# Fitting a helical minibinder to a Bacillota 8-oxo-dGTP diphosphatase

A proline in a helix, flanked by valines, marks this site on 8-oxo-dGTP diphosphatase from Bacillota. A 63-residue minibinder lays its second and third helices across it. All structures and outcomes here are computational predictions, and none has been checked by experiment.

Target sequence: MIQVAAAIIENVQGKILIARRKEGKSQGGLWEFPGGKIEADETAEECLRRELREEMNIEIDPYEFFGENEHFYGDVHISLIAYKAKFLGGEMKLVDHDDYEWVSLNQLNEFVFAPADVKFVEILLLLMR

Starting binder: QIETREEFMARMREKYGENLTPTVAKAFEAGYEAYKGSPQLKEFEEIFHRLVMAMKARKEAAQ

Substitutions are always in the binder. Each design is built on the running best and compared with it.

## Helix 2 and the target's strand

The first design, p.Ala34Met, replaces a helix 2 alanine that only grazes target Phe72. The modelled interface improves greatly, making this the running best. Met34 packs against target His71 and Ala116, while binder Gln40 picks up target His71 and binder Phe44 reaches target Val118. The long, flexible side chain probably fills a gap between the target's strand and helix.

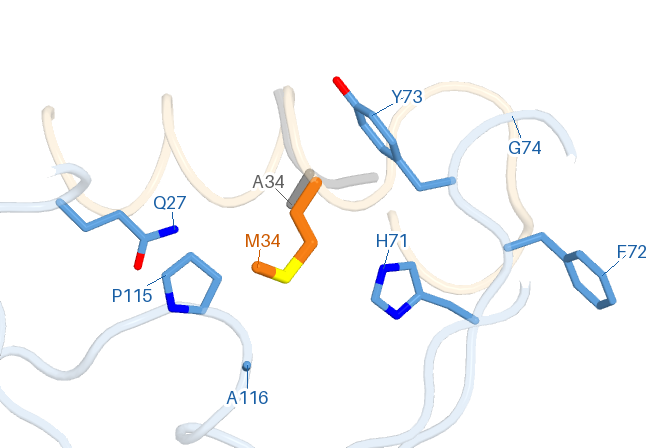
p.Ala34Met, with the old side chain gray, the new one orange and target residues, including His71, Phe72 and Ala116, blue. Here and below, any dashes link polar atoms that lie close in one sampled model; some don't hold up in repeat predictions, and the text doesn't count them.

## Helix 3 and its surroundings

In helix 3, p.Ile47Thr/p.Met55Val changes an isoleucine lying against target Val118, Lys119 and Glu122, and a methionine against target Asn109 and Val112. The modelled interface deteriorates sharply, with no reliable placement for the binder. Both side chains shrink, which may cost packing, but this design cannot separate their effects.

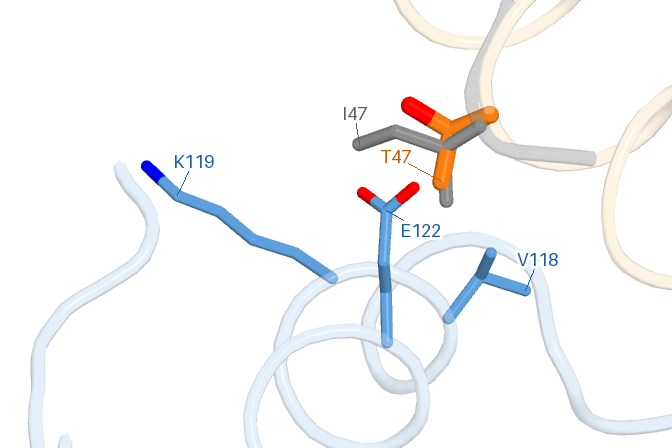
p.Ile47Thr beside target Val118, Lys119 and Glu122.

Next comes p.Ala27Ile/p.Arg58Lys. Ala27, in helix 2, rests on target Leu30. Arg58, in helix 3, hydrogen-bonds to target Asn109 and the Asn106 backbone, and forms a salt bridge with target Glu110. A large deterioration follows, leaving the binder's position uncertain. Isoleucine may crowd the leucine, or lysine may fail to reproduce arginine's spread of hydrogen bonds.

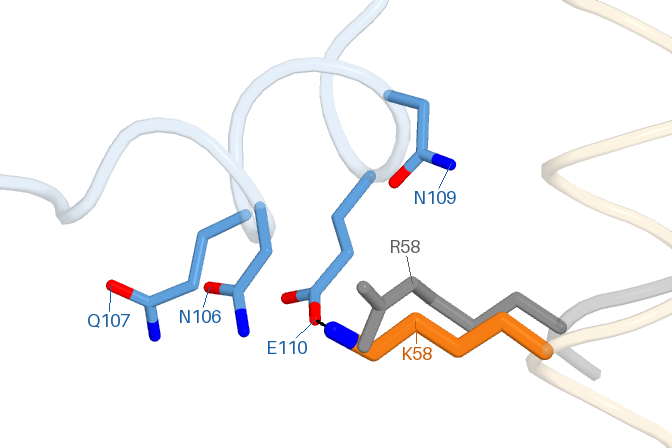
p.Arg58Lys near target Asn106, Asn109 and Glu110.

With p.Ser38Thr, a loop serine that has no consistent target contact gains a methyl group. The modelled interface is essentially unchanged, and serine stays. Thr38 brushes target Phe72 and binder Met55 gains target Phe111, apparently to little effect.

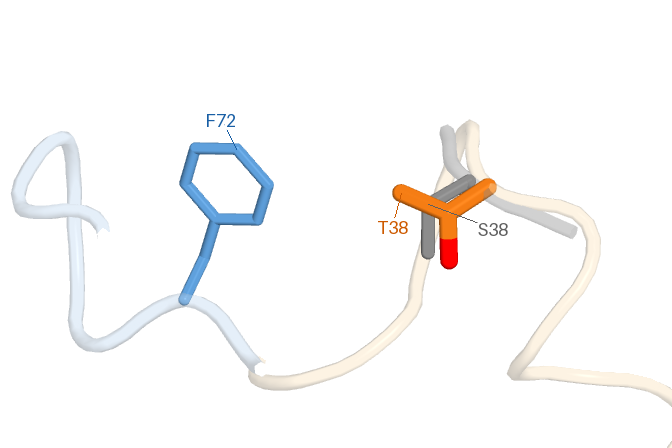
p.Ser38Thr next to target Phe72.

The substitution p.Ile47His puts a ring where isoleucine meets target Val118, Lys119 and Glu122. Here the modelled interface deteriorates severely, and no dependable complex emerges. A flat, polar imidazole probably fits this stretch of target helix poorly.

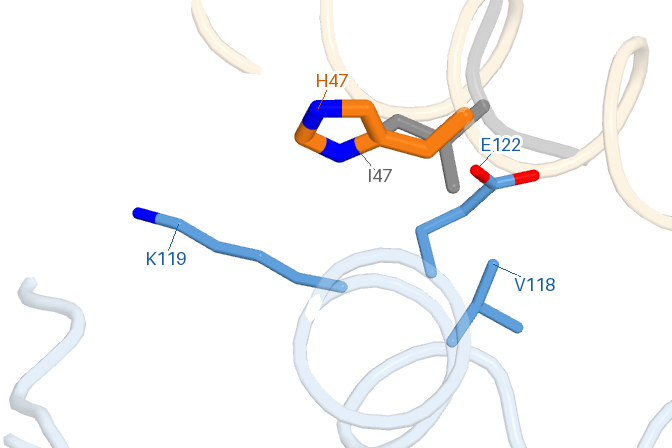
p.Ile47His with target Val118, Lys119 and Glu122.

One helical turn earlier, p.Glu43Leu replaces a glutamate in marginal contact with target Lys119. The deterioration is large, and the binder has no clear docking position. Losing a negative charge near lysine could matter, but such a faint contact does not explain the size of the effect.

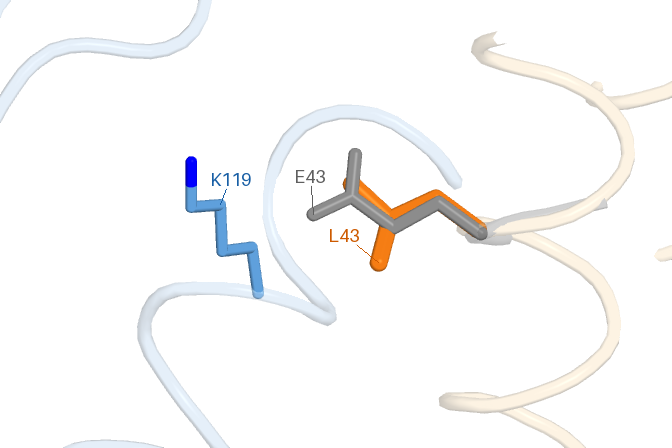
p.Glu43Leu overlaid on the earlier pose, near target Lys119.

In p.Met55Gln, an amide of similar length replaces the methionine resting on target Asn109 and Val112. The modelled interface improves, and Gln55 joins Met34 in the running best. Glutamine hydrogen-bonds to the backbone of target Asn109. Binder Leu51 adds packing and a backbone hydrogen bond with that asparagine, while binder Ala54 loses touch with it. This edge seems to suit a side chain able to pair with exposed backbone.

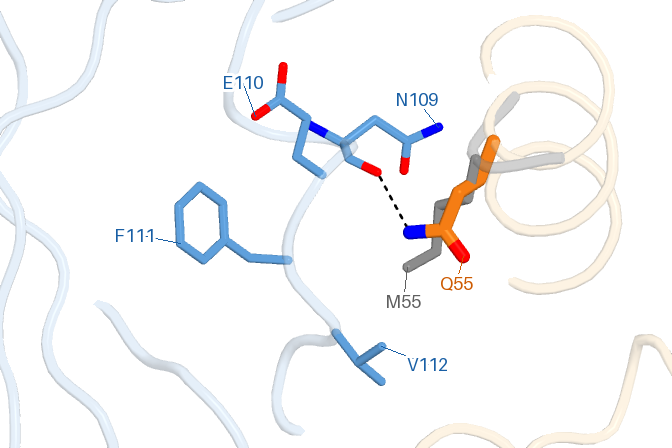
p.Met55Gln among target Asn109, Glu110, Phe111 and Val112.

The design p.Gln40Ser/p.Phe48Met alters two helix 3 residues: Gln40 touches target His71, and Phe48 covers target Val112 and Val118. Together they improve the modelled interface, so both are carried forward. Ser40 only skims target Glu70 and His71, and Met48 keeps target Val118. Meanwhile, binder Met34 gains packing on target Pro115, and binder Tyr35 gains a hydrogen bond to that proline's backbone. Less bulk may let helix 2 settle closer, though neither substitution can be credited alone.

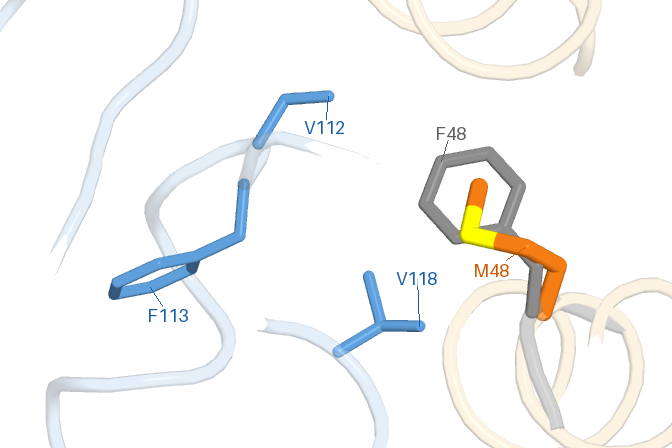
p.Phe48Met beside target Val112, Phe113 and Val118.

## Helix 2 across the proline and loops

Back in helix 2, p.Met34Arg puts a charge where methionine now contacts target His71, Pro115 and Ala116. The modelled interface deteriorates heavily, and the binder cannot be placed with confidence. This largely nonpolar recess probably offers little compensation for stripping water from arginine.

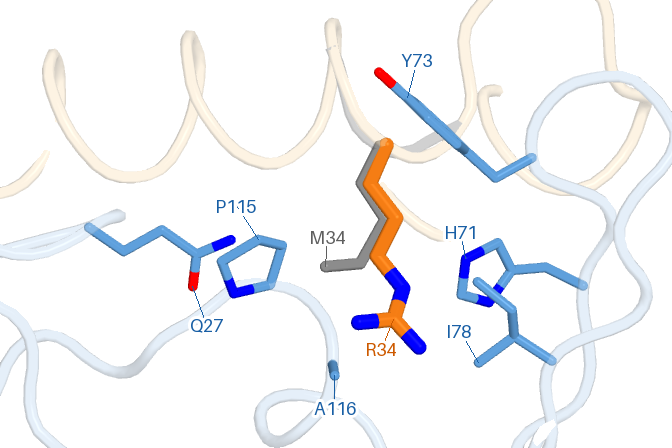
p.Met34Arg overlaid on the earlier pose, with target His71, Pro115 and Ala116.

Binder Ala30 sits against target Gln27 and Pro115, and p.Ala30Asn makes it larger and polar. The result is a steep deterioration, without a trustworthy pose. There is likely too little room for an amide, which would also need hydrogen-bond partners.

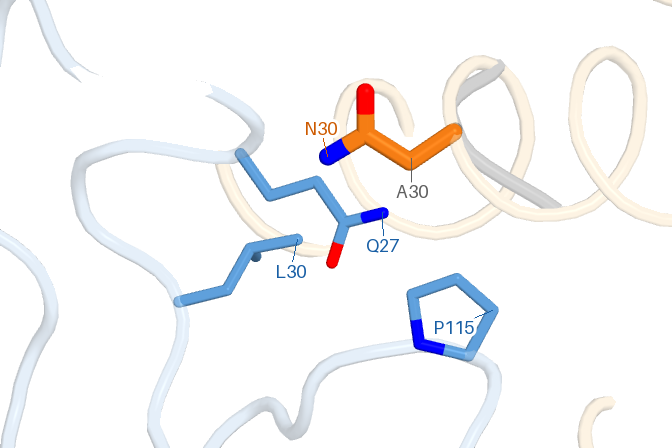
p.Ala30Asn overlaid on the earlier pose, with target Gln27, Leu30 and Pro115.

Next door, p.Gly31Trp installs the largest side chain where glycine lightly touches target Pro115. The modelled interface deteriorates greatly, and no convincing arrangement is predicted. Sparse contact need not mean spare room: glycine may be what lets this helix approach the proline.

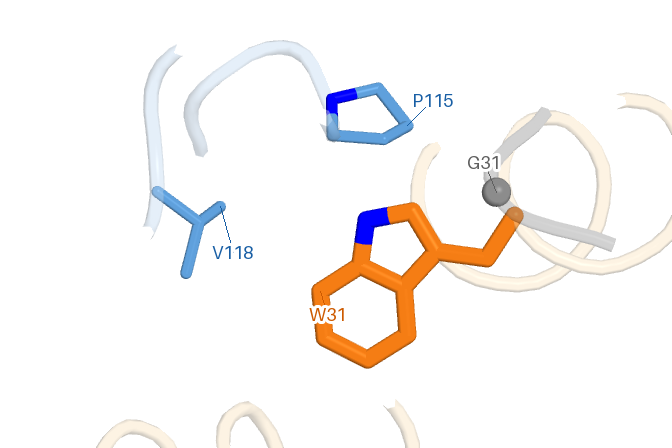
p.Gly31Trp near target Pro115 and Val118.

Near the start of helix 2, p.Thr23Phe replaces a threonine leaning on target Val112. The modelled interface holds about level, so the running best keeps threonine. Phe23 retains that contact and adds target Gly29, while binder Lys26 and Leu51 gain target Gln27 and Glu122, respectively. The rim apparently has room for a ring without rewarding it.

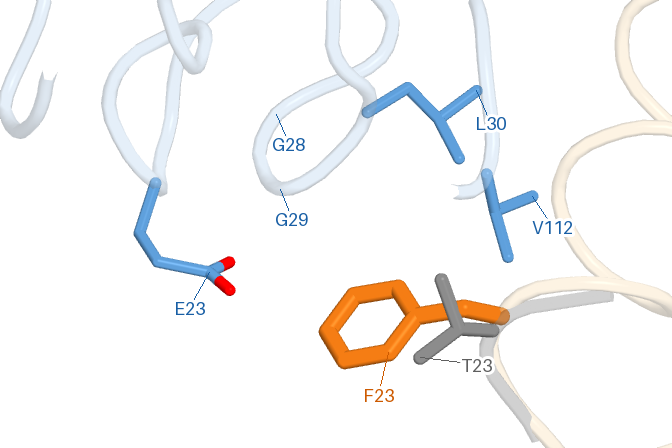
p.Thr23Phe beside target Gly29, Leu30 and Val112.

## The shared face of both helices

The isomer swap p.Ile47Leu moves the branch point of the side chain facing target Val118, Lys119 and Glu122. The modelled interface deteriorates. Leucine keeps those partners, and binder Gln55 gains a hydrogen bond to the target Phe111 backbone. However, binder Phe44 loses target Val118, and binder Leu51 loses its packing and hydrogen bond with target Asn109. The altered shape may shift how the whole helix sits.

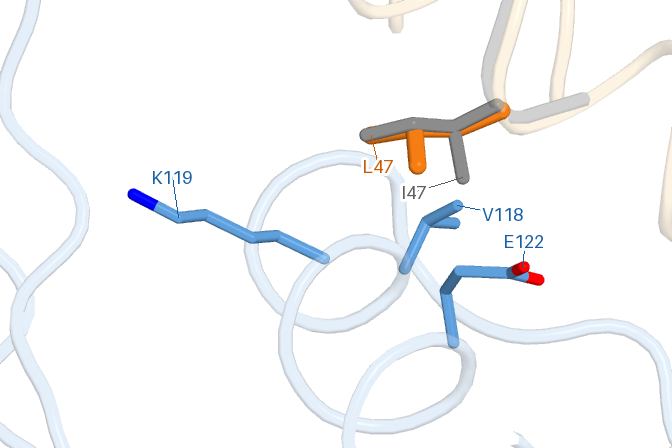
p.Ile47Leu against target Val118, Lys119 and Glu122.

In helix 2, p.Tyr35Phe removes a hydroxyl. The tyrosine packs against target His71 and Pro115, and hydrogen-bonds to target Asn69 and the Pro115 backbone. The modelled interface deteriorates drastically, leaving no well-defined complex. Since the ring remains, the lost hydrogen bonds are the likely cause.

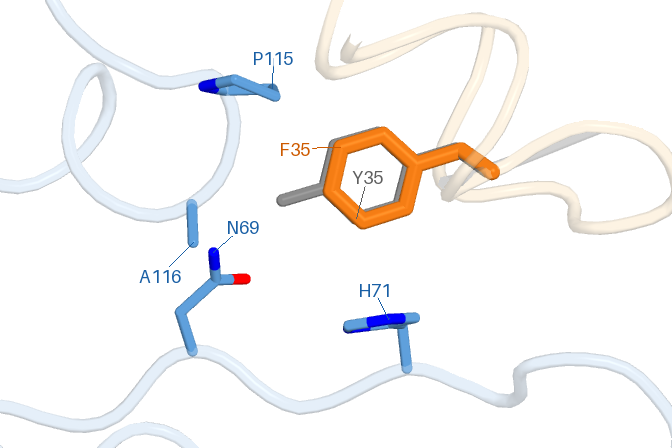
p.Tyr35Phe overlaid on the earlier pose, with target Asn69, His71 and Pro115.

Now p.Ile47Thr appears alone, again replacing the isoleucine on target Val118, Lys119 and Glu122. Little changes in the modelled interface, and isoleucine is retained. Thr47 keeps target Val118 and Glu122, and binder Arg50 and Leu51 add packing on that glutamate. Threonine shares isoleucine's branching at the beta carbon, which leucine and histidine lack, so shape may matter more than hydrophobicity. This casts suspicion on p.Met55Val in the earlier pair, although the background has since changed.

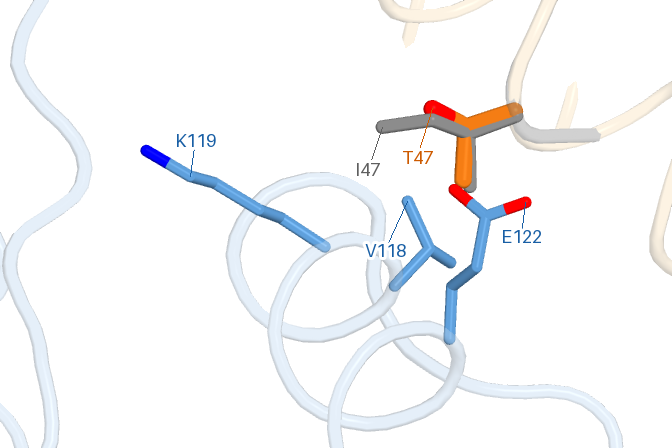
p.Ile47Thr facing target Val118, Lys119 and Glu122.

Spanning both helices, p.Ala27Leu/p.Arg50Ala enlarges the alanine on target Leu30 and removes the arginine salt-bridged to target Glu122. The modelled interface deteriorates by a wide margin, with the binder's placement unresolved. Crowding, the missing charge pair or both could be responsible.

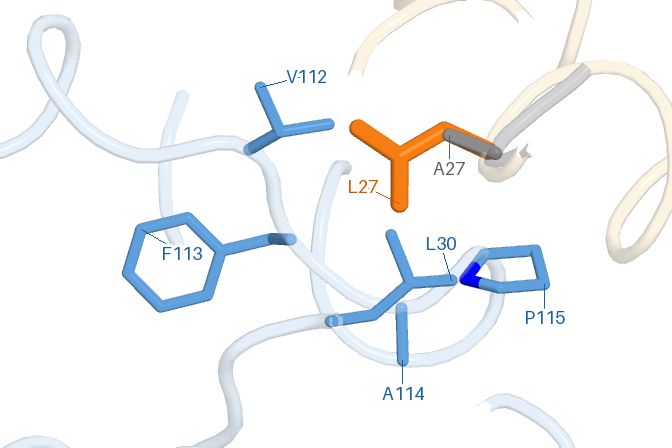
p.Ala27Leu overlaid on the earlier pose, with target Leu30, Val112 and Pro115.

## The whole interface

The best design overall is p.Ala34Met/p.Gln40Ser/p.Phe48Met/p.Met55Gln. Its interface is confidently modelled and greatly improved over the start.

Final binder: QIETREEFMARMREKYGENLTPTVAKAFEAGYEMYKGSPSLKEFEEIMHRLVMAQKARKEAAQ

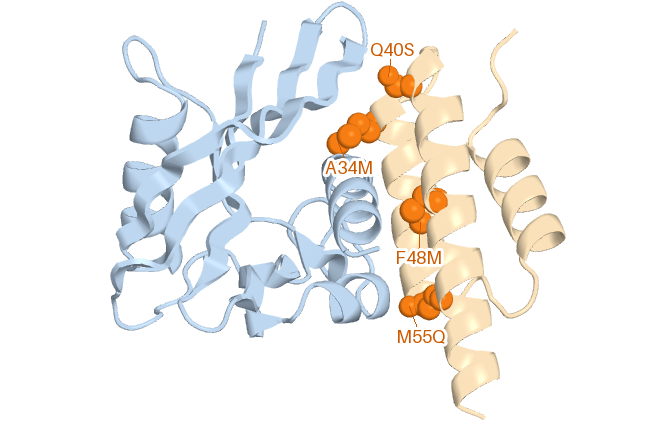
The final complex, with the target pale blue, the binder pale orange and side chains that differ from the start as orange spheres.

The predictions favor close nonpolar packing around target Pro115 and Val118, bordered by polar contacts. On binder helix 2, that means methionine at 34, tyrosine with its hydroxyl at 35, and small residues at 30 and 31. Position 27 may also need to stay small, though it is only varied in pairs.

On binder helix 3, they favor a beta-branched residue at 47 and glutamine at 55 to reach the target's backbone. Binder Phe44, Met48 and Leu51 cover target Val118, with Met48 favored in company with Ser40. Binder Arg50 and Arg58 pair with target glutamates and look worth keeping, although neither is changed alone.

The predictions argue against arginine at binder position 34, added bulk facing the proline, phenylalanine at 35, leucine at 43, and leucine or histidine at 47. The larger side chains tried at 23 and 38 bring no clear predicted benefit.